# Shaping a minibinder for a Streptomyces DUF6193 protein

The target is a DUF6193 family natural product biosynthesis protein from Streptomyces xanthochromogenes: MAEDLPHRTPQEDWEEVLALCRPPHRDGDEWTPTLWRLVQTASQDPLLRTLYPWIAVGQLHVARTADWLNKPDPYPSIAAAYGEFSVIAYPPGKGAVLLRTQSPAEAVAWTVNLIREEEFNKKA

The starting binder has 92 residues: SAIAELQERIYELFKKEHPELREEMEGAAEEGSAESLVALMMIILENSINKKSVANYFRFEIKHLIEENEFSEEELEIFEEAMEELKKVIRQ

Backbone model:
Amino acid sequence: MAEDLPHRTPQEDWEEVLALCRPPHRDGDEWTPTLWRLVQTASQDPLLRTLYPWIAVGQLHVARTADWLNKPDPYPSIAAAYGEFSVIAYPPGKGAVLLRTQSPAEAVAWTVNLIREEEFNKKA
Amino acid sequence: SAIAELQERIYELFKKEHPELREEMEGAAEEGSAESLVALMMIILENSINKKSVANYFRFEIKHLIEENEFSEEELEIFEEAMEELKKVIRQ
Repeated sequence: MAEDLPHRTPQEDWEEVLALCRPPHRDGDEWTPTLWRLVQTASQDPLLRTLYPWIAVGQLHVARTADWLNKPDPYPSIAAAYGEFSVIAYPPGKGAVLLRTQSPAEAVAWTVNLIREEEFNKKA
Repeated sequence: SAIAELQERIYELFKKEHPELREEMEGAAEEGSAESLVALMMIILENSINKKSVANYFRFEIKHLIEENEFSEEELEIFEEAMEELKKVIRQ
């Protein structure tokens, strides 16, 4: 039993991410209110819904498998703070900011396009 | 060092959200050892509201740290024990 973890689906992970970000938010929480707007938008995107999301302190990440730690993908992440969204290039901590916007829809669309470009280039 | 750089990034990321921990975070960031890095992570994790999100971030950073650097067996053991503790938080 302890060795047999439930198989997770993208939908289960999006539900967890939504639950982590859902109001009410505490006073002084500078990340989660903005992140809540982002994850609501991102969870509805046809491409992102097929991927496995995870949250790392104000940032939304996605991967092709539930094992994102051991099988990472070189996809951008979206940082959310103070009503602003930043699309950030892989790798974490070093990647350039590719876009700053106040629109979660724009941030998601930009990220989706970059993911599609990355996946297309892998076949070259 | 790579440990000290990560400690500084962690401090900058969490200092506004955890002002009560400022002294502890500053002390750990100055030491720059594997033990001090893990201690900083666990203090922040214990005091975090969104523990799974914080644990995800720390596992991600430790994984990249190990992959991009060469560490002693003693240091690797410290990081591996931390990864197991963080995994327990994720699995709750």

The site centers on a target strand, W54 to A56, and the loop residue V57 just after it, flanked by loops carrying R26, W31, W68, L69 and P92. The binder meets it with helix 1, helix 4 and the loop before helix 4. Nothing here has been assayed: all structures and effects on binding are a model's predictions. Each trial changes the best design so far, called the parent.

## Helix 4 and the target's tryptophans

True or false: the N56H/F60Y/R91H variant should bind less tightly than the parent. True, the prediction is weaker, with no reliable placement on the target. In the parent, binder N56 hydrogen-bonds to the backbone of target I55, and binder F60 rests against target W54, W68 and P92. Binder R91 only grazes the target. A bulkier histidine or tyrosine's added hydroxyl may fit poorly, but the three changes cannot be separated.

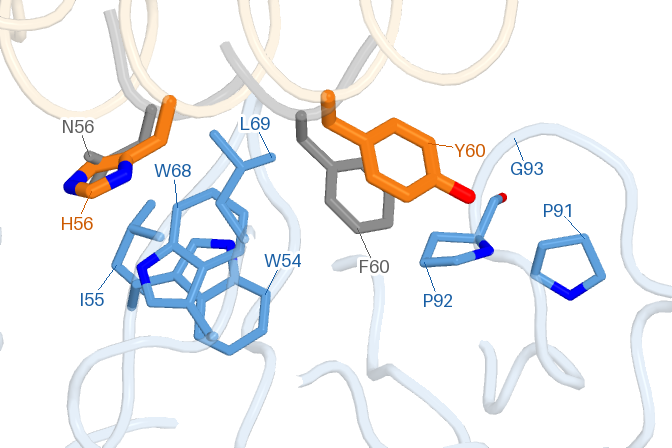
Binder changes F60Y and N56H near target W54, I55, W68 and P92, with old side chains gray, new ones orange and target residues blue. Here and below, any dashes link polar atoms that lie close in one sampled model; some don't hold up in repeat predictions, and the text doesn't count them.

Is E17Q something we would regret ordering? Not really; predicted binding is about the same. Binder E17, on helix 1, lies against target W31, and glutamine keeps that contact while also meeting target E30. The negative charge seems dispensable here, but without a gain the parent stays.

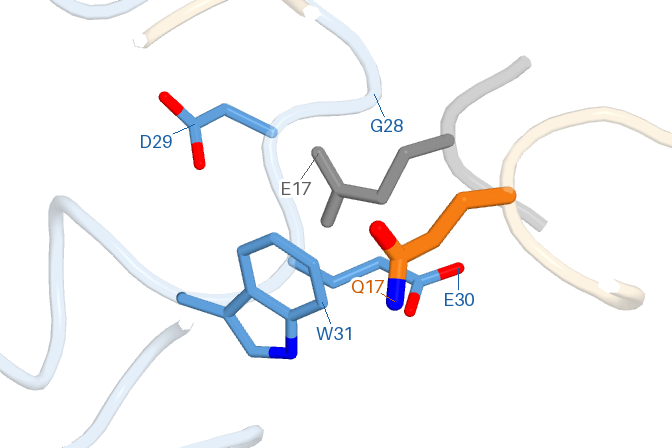
Binder change E17Q beside target E30 and W31.

Might you wonder whether Y57P makes a weaker binder? It does in the prediction, and no convincing complex emerges. Binder Y57 covers target A56 and V57. Proline removes that broad ring and lacks the backbone NH a helix needs, so lost packing, a distorted helix 4, or both could be responsible.

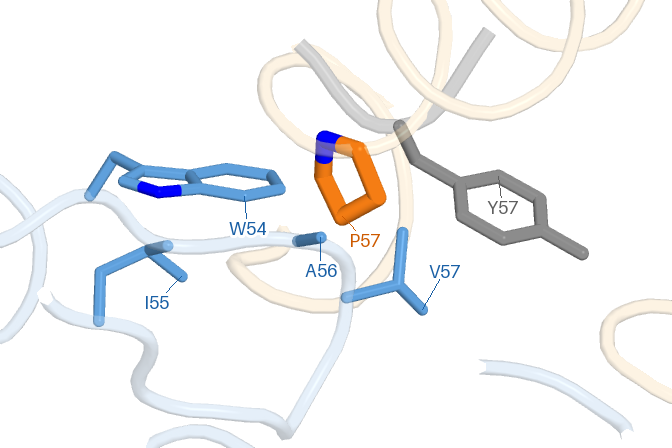
Binder change Y57P, overlaid on the parent's pose, by target A56 and V57.

Which direction does predicted binding move with E17Q/R59Y/H64D? Downward, and the binder's position becomes uncertain. In the parent, binder R59 leans on target L69, while binder H64 just brushes target Y90. Since E17Q was tolerated alone, suspicion falls on the helix 4 changes or on the combination.

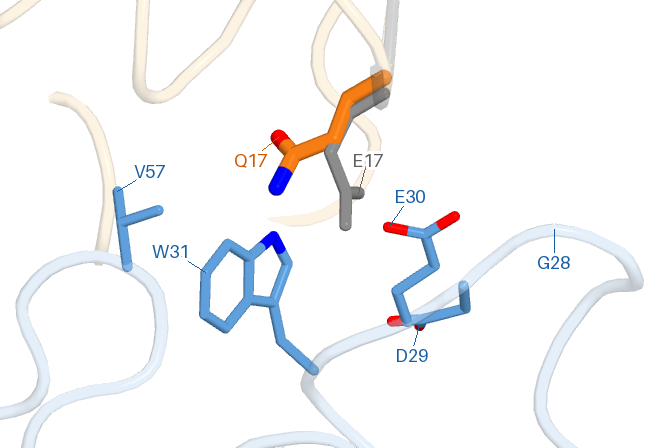
Binder change E17Q, overlaid on the parent's pose, near target E30, W31 and V57.

## Helices 1 and 4 around target V57

Hypothetically, would L13V/E17V/F60L make binding worse or better? Worse, says the model, which cannot settle on a pose. The parent's L13, E17 and F60 touch target V57, W31 and the W54/W68 pair, respectively. Each replacement is smaller, so the packing may thin out in several places at once.

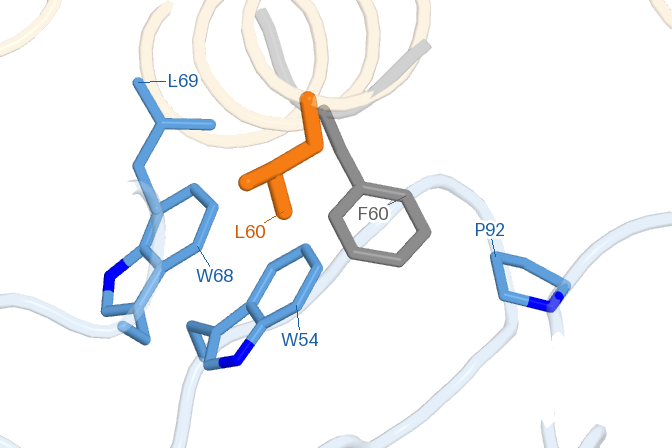
Binder change F60L, overlaid on the parent's pose, among target W54, W68, L69 and P92.

Might K16Y/K52R/Y57F be expected to bind more poorly? Yes, poorer binding is expected, without a dependable pose. Binder K16 skims target E30 and Y82, and binder K52 forms a salt bridge with target E16. Arginine keeps the charge at 52 and phenylalanine keeps the ring at 57, so the old contacts offer no obvious explanation.

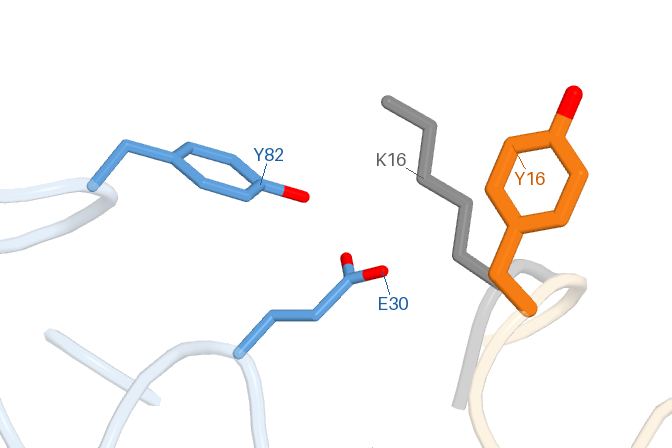
Binder change K16Y, overlaid on the parent's pose, near target E30 and Y82.

True or false: L13I/F14L/F60Y should loosen binding. True; the prediction worsens and the docking is unreliable. Binder L13 and F14 both press on target V57, and these changes keep them hydrophobic but alter their shapes. F60Y has now appeared in two weaker variants, which is suggestive, though it was never alone.

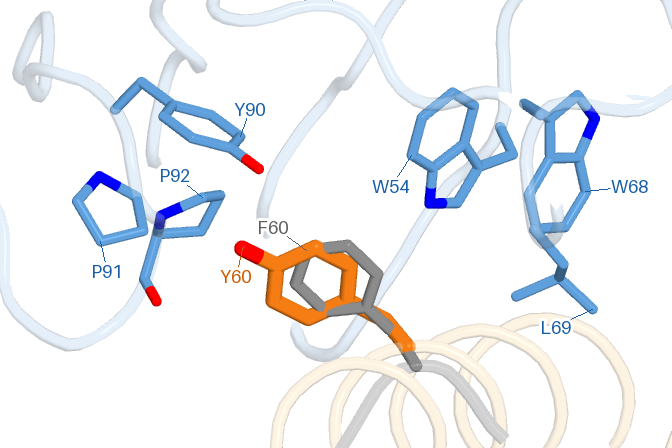
Binder change F60Y among target W54, W68, L69 and P92.

Would we regret ordering Y57E/H64Y/R91I? Probably; computed binding gets worse, with no trustworthy placement. Binder H64 and R91 contribute little contact in the parent. The likeliest cost is at binder position 57, where a charged carboxylate replaces a ring lying on nonpolar target A56 and V57, although this trial does not isolate it.

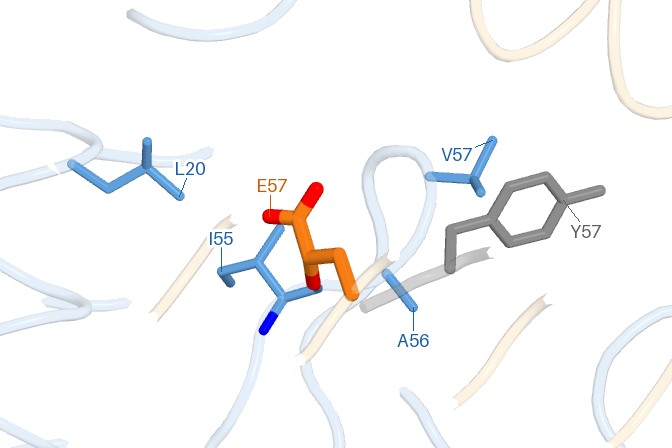
Binder change Y57E near target I55, A56 and V57.

## The binder's loop and the start of helix 4

Could you tell whether I49L/N50T/K63R weakens binding? It is predicted to, and the pose is left in doubt. In the binder's loop, I49 sits against target R26 and N50 grazes target L20 and T32. Binder K63 touches target L69 and hydrogen-bonds to target N70. These are mild substitutions, and the contacts do not reveal which one hurts.

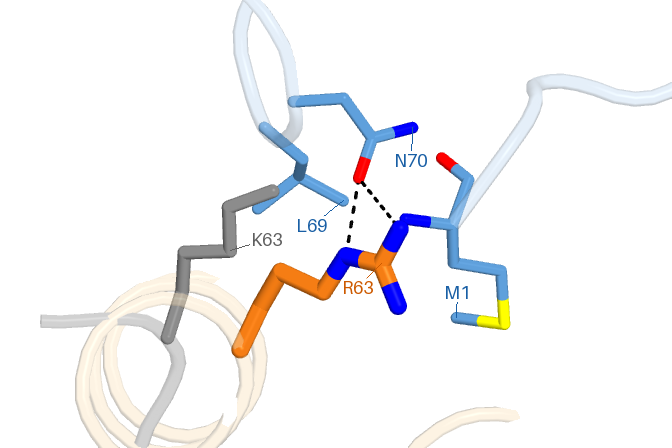
Binder change K63R near target L69 and N70.

Which way does predicted binding move with K52L? Upward. Binder position 52 gives up its salt bridge with target E16 and instead packs against target L20. An exposed salt bridge often earns little because water competes for both charges, so pairing two leucines is plausibly the better trade in this setting. K52L is carried forward into the new parent.

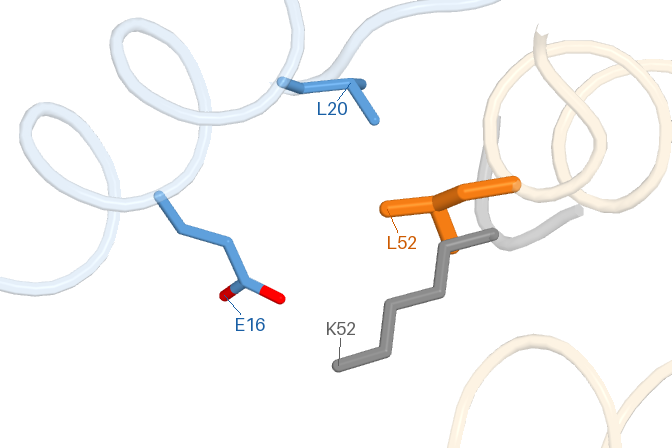
Binder change K52L beside target E16 and L20.

Hypothetically, would E17Q/I49F/N56R bind worse or better than this parent? Far worse, by prediction, with no credible complex. The parent's E17 touches target W31, its I49 meets target R26 and D29, and its N56 lies against target W54 and W68 while bonding to the I55 backbone. Two of the replacements add bulk, but that is not enough to convict either.

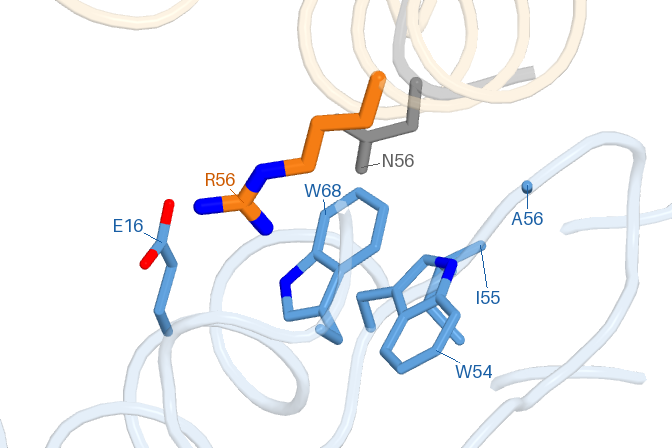
Binder change N56R near target W54, I55 and W68.

Might N50K/N56S/R59Y be expected to bind more poorly? Yes, much more poorly, and the model finds no firm pose. Binder N50 now rests on target L20, a nonpolar neighbor that may not suit lysine's charge. Serine at binder position 56 may be too short to cover the target's tryptophans, while binder R59 had only a glancing contact with target L69 to lose.

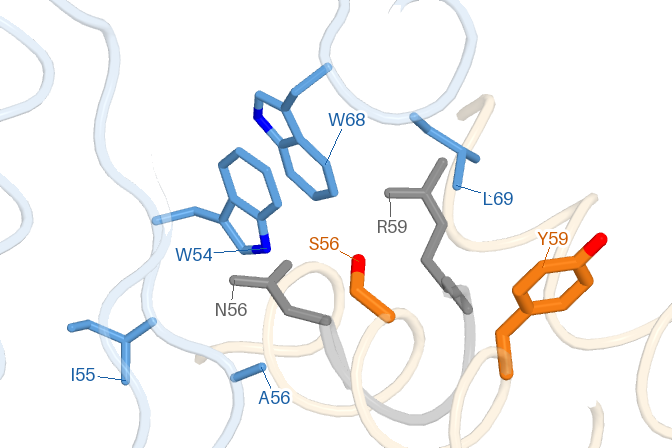
Binder changes N56S and R59Y near target W54, I55, W68 and L69.

True or false: I49E/N50K/N56I should bind less tightly. True, and the predicted drop is large, again without a secure pose. Glutamate at binder position 49 could pair with target R26 but would also approach acidic target D29. Isoleucine at binder position 56 has no side-chain donor for the target's I55 backbone. N50K is shared with the previous trial, so it too remains a suspect.

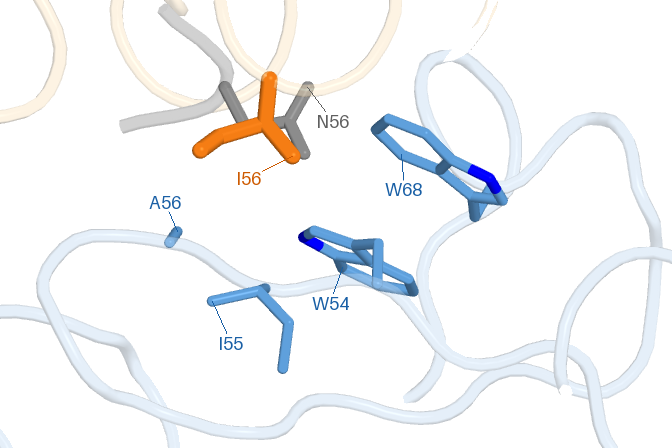
Binder change N56I near target W54, I55 and W68.

## The interface along the target's loops

Is F60V a change we would regret ordering? Probably; modelled binding is far worse and the placement becomes unreliable. This single change singles out binder F60, whose ring spans target W54, W68 and P92. Valine is much smaller and favors helices less. Together with the leucine and tyrosine variants, the result suggests a spot that suits phenylalanine's size and wholly nonpolar ring.

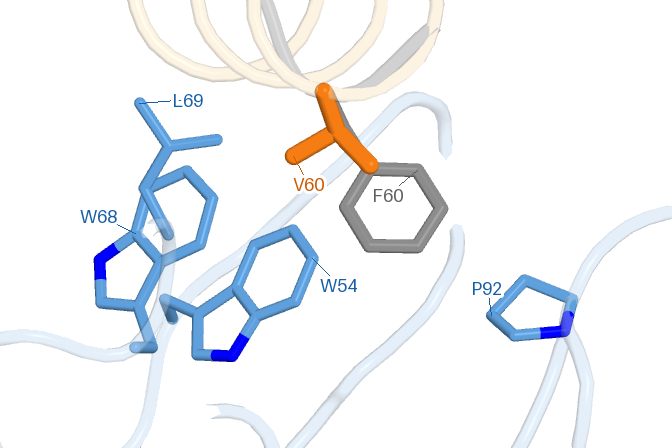
Binder change F60V, overlaid on the parent's pose, among target W54, W68, L69 and P92.

Might you wonder whether N56R/R59Y/H64Y makes a weaker binder? Not weaker; it is predicted to be stronger. Binder R56 preserves both the packing on target W54 and W68 and the hydrogen bond to the I55 backbone. Binder Y59 settles against target L69, and binder Y64 lies on target Y90, P91 and P92, where histidine had no lasting contact. Aromatic rings stack well on prolines, which may help.

The rest of the interface shifts too. Binder R9 bonds to the backbone of target G93, binder L13 reaches target W31, and binder F60 trades target P92 for L69. Binder I49 leaves target D29, and binder L52 leaves target L20. Each of the three changes appeared earlier in a weaker variant, so the credit belongs to the set, and all are carried forward.

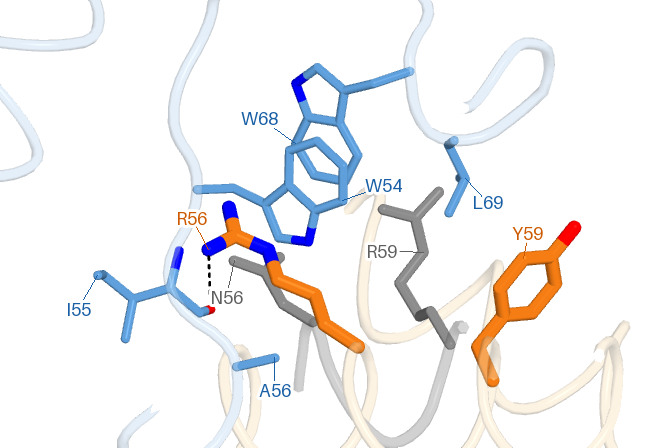
Binder changes N56R and R59Y near target W54, I55, W68 and L69.

Which direction does predicted binding move with L13V/I49F/L52K? Upward. Binder V13 only skims target E30, W31 and V57, whereas leucine packed on the last two. Binder F49 keeps the contact with target R26, where a ring could favor arginine's flat, charged group. Position 52 returns to lysine, with neither residue holding a steady target contact, and binder E68 loses its contact with target P91. These contacts do not explain the gain well, but all three changes are kept.

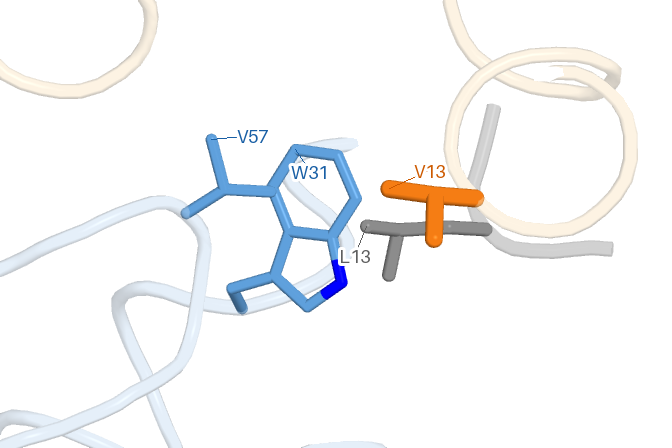
Binder change L13V near target W31 and V57.

## What the target asks of a binder

That last variant is the best overall, with a confidently modelled interface and far better predicted binding than the start. It carries L13V/I49F/N56R/R59Y/H64Y: SAIAELQERIYEVFKKEHPELREEMEGAAEEGSAESLVALMMIILENSFNKKSVARYFYFEIKYLIEENEFSEEELEIFEEAMEELKKVIRQ

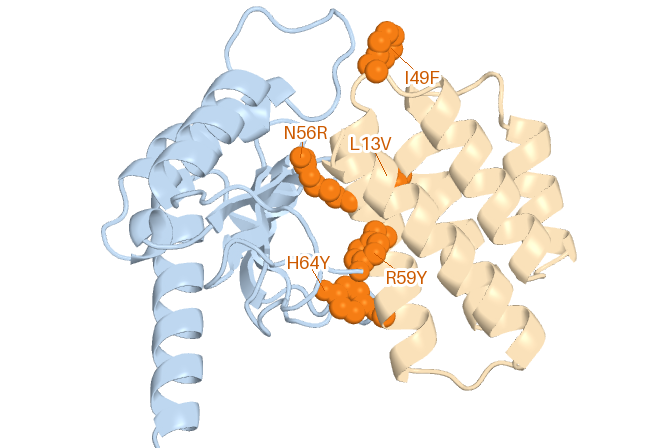
The final complex, with the target pale blue, the binder pale orange and side chains that differ from the start as orange spheres.

The predictions favor an interface carried by helix 4. The clearest preferences are phenylalanine at binder position 60, against target W54, W68, L69 and P72, and tyrosine at 57, over target A56 and V57. Position 56 appears to need a side chain that can both cover the tryptophans and hydrogen-bond to the target's I55 backbone, as asparagine and arginine do. Alongside that arginine, the predictions favor tyrosines at 59 and 64, facing target L69 and the Y90 to P92 loop.

Around this core, binder S53 bonds to the backbone of target V57, and binder F14 and V54 pack on its side chain. Binder F49 and E17 meet target R26, the latter through a salt bridge, despite lying near like-charged target E30. Leucine at binder position 52 seems useful only while it reaches target L20.

The predictions argue against shrinking binder F60 or putting proline at 57. More tentatively, they disfavor tyrosine at 60, an acid at 57, lysine at 50, and histidine, serine or isoleucine at 56. They also caution against discarding a change because one combination containing it fared badly.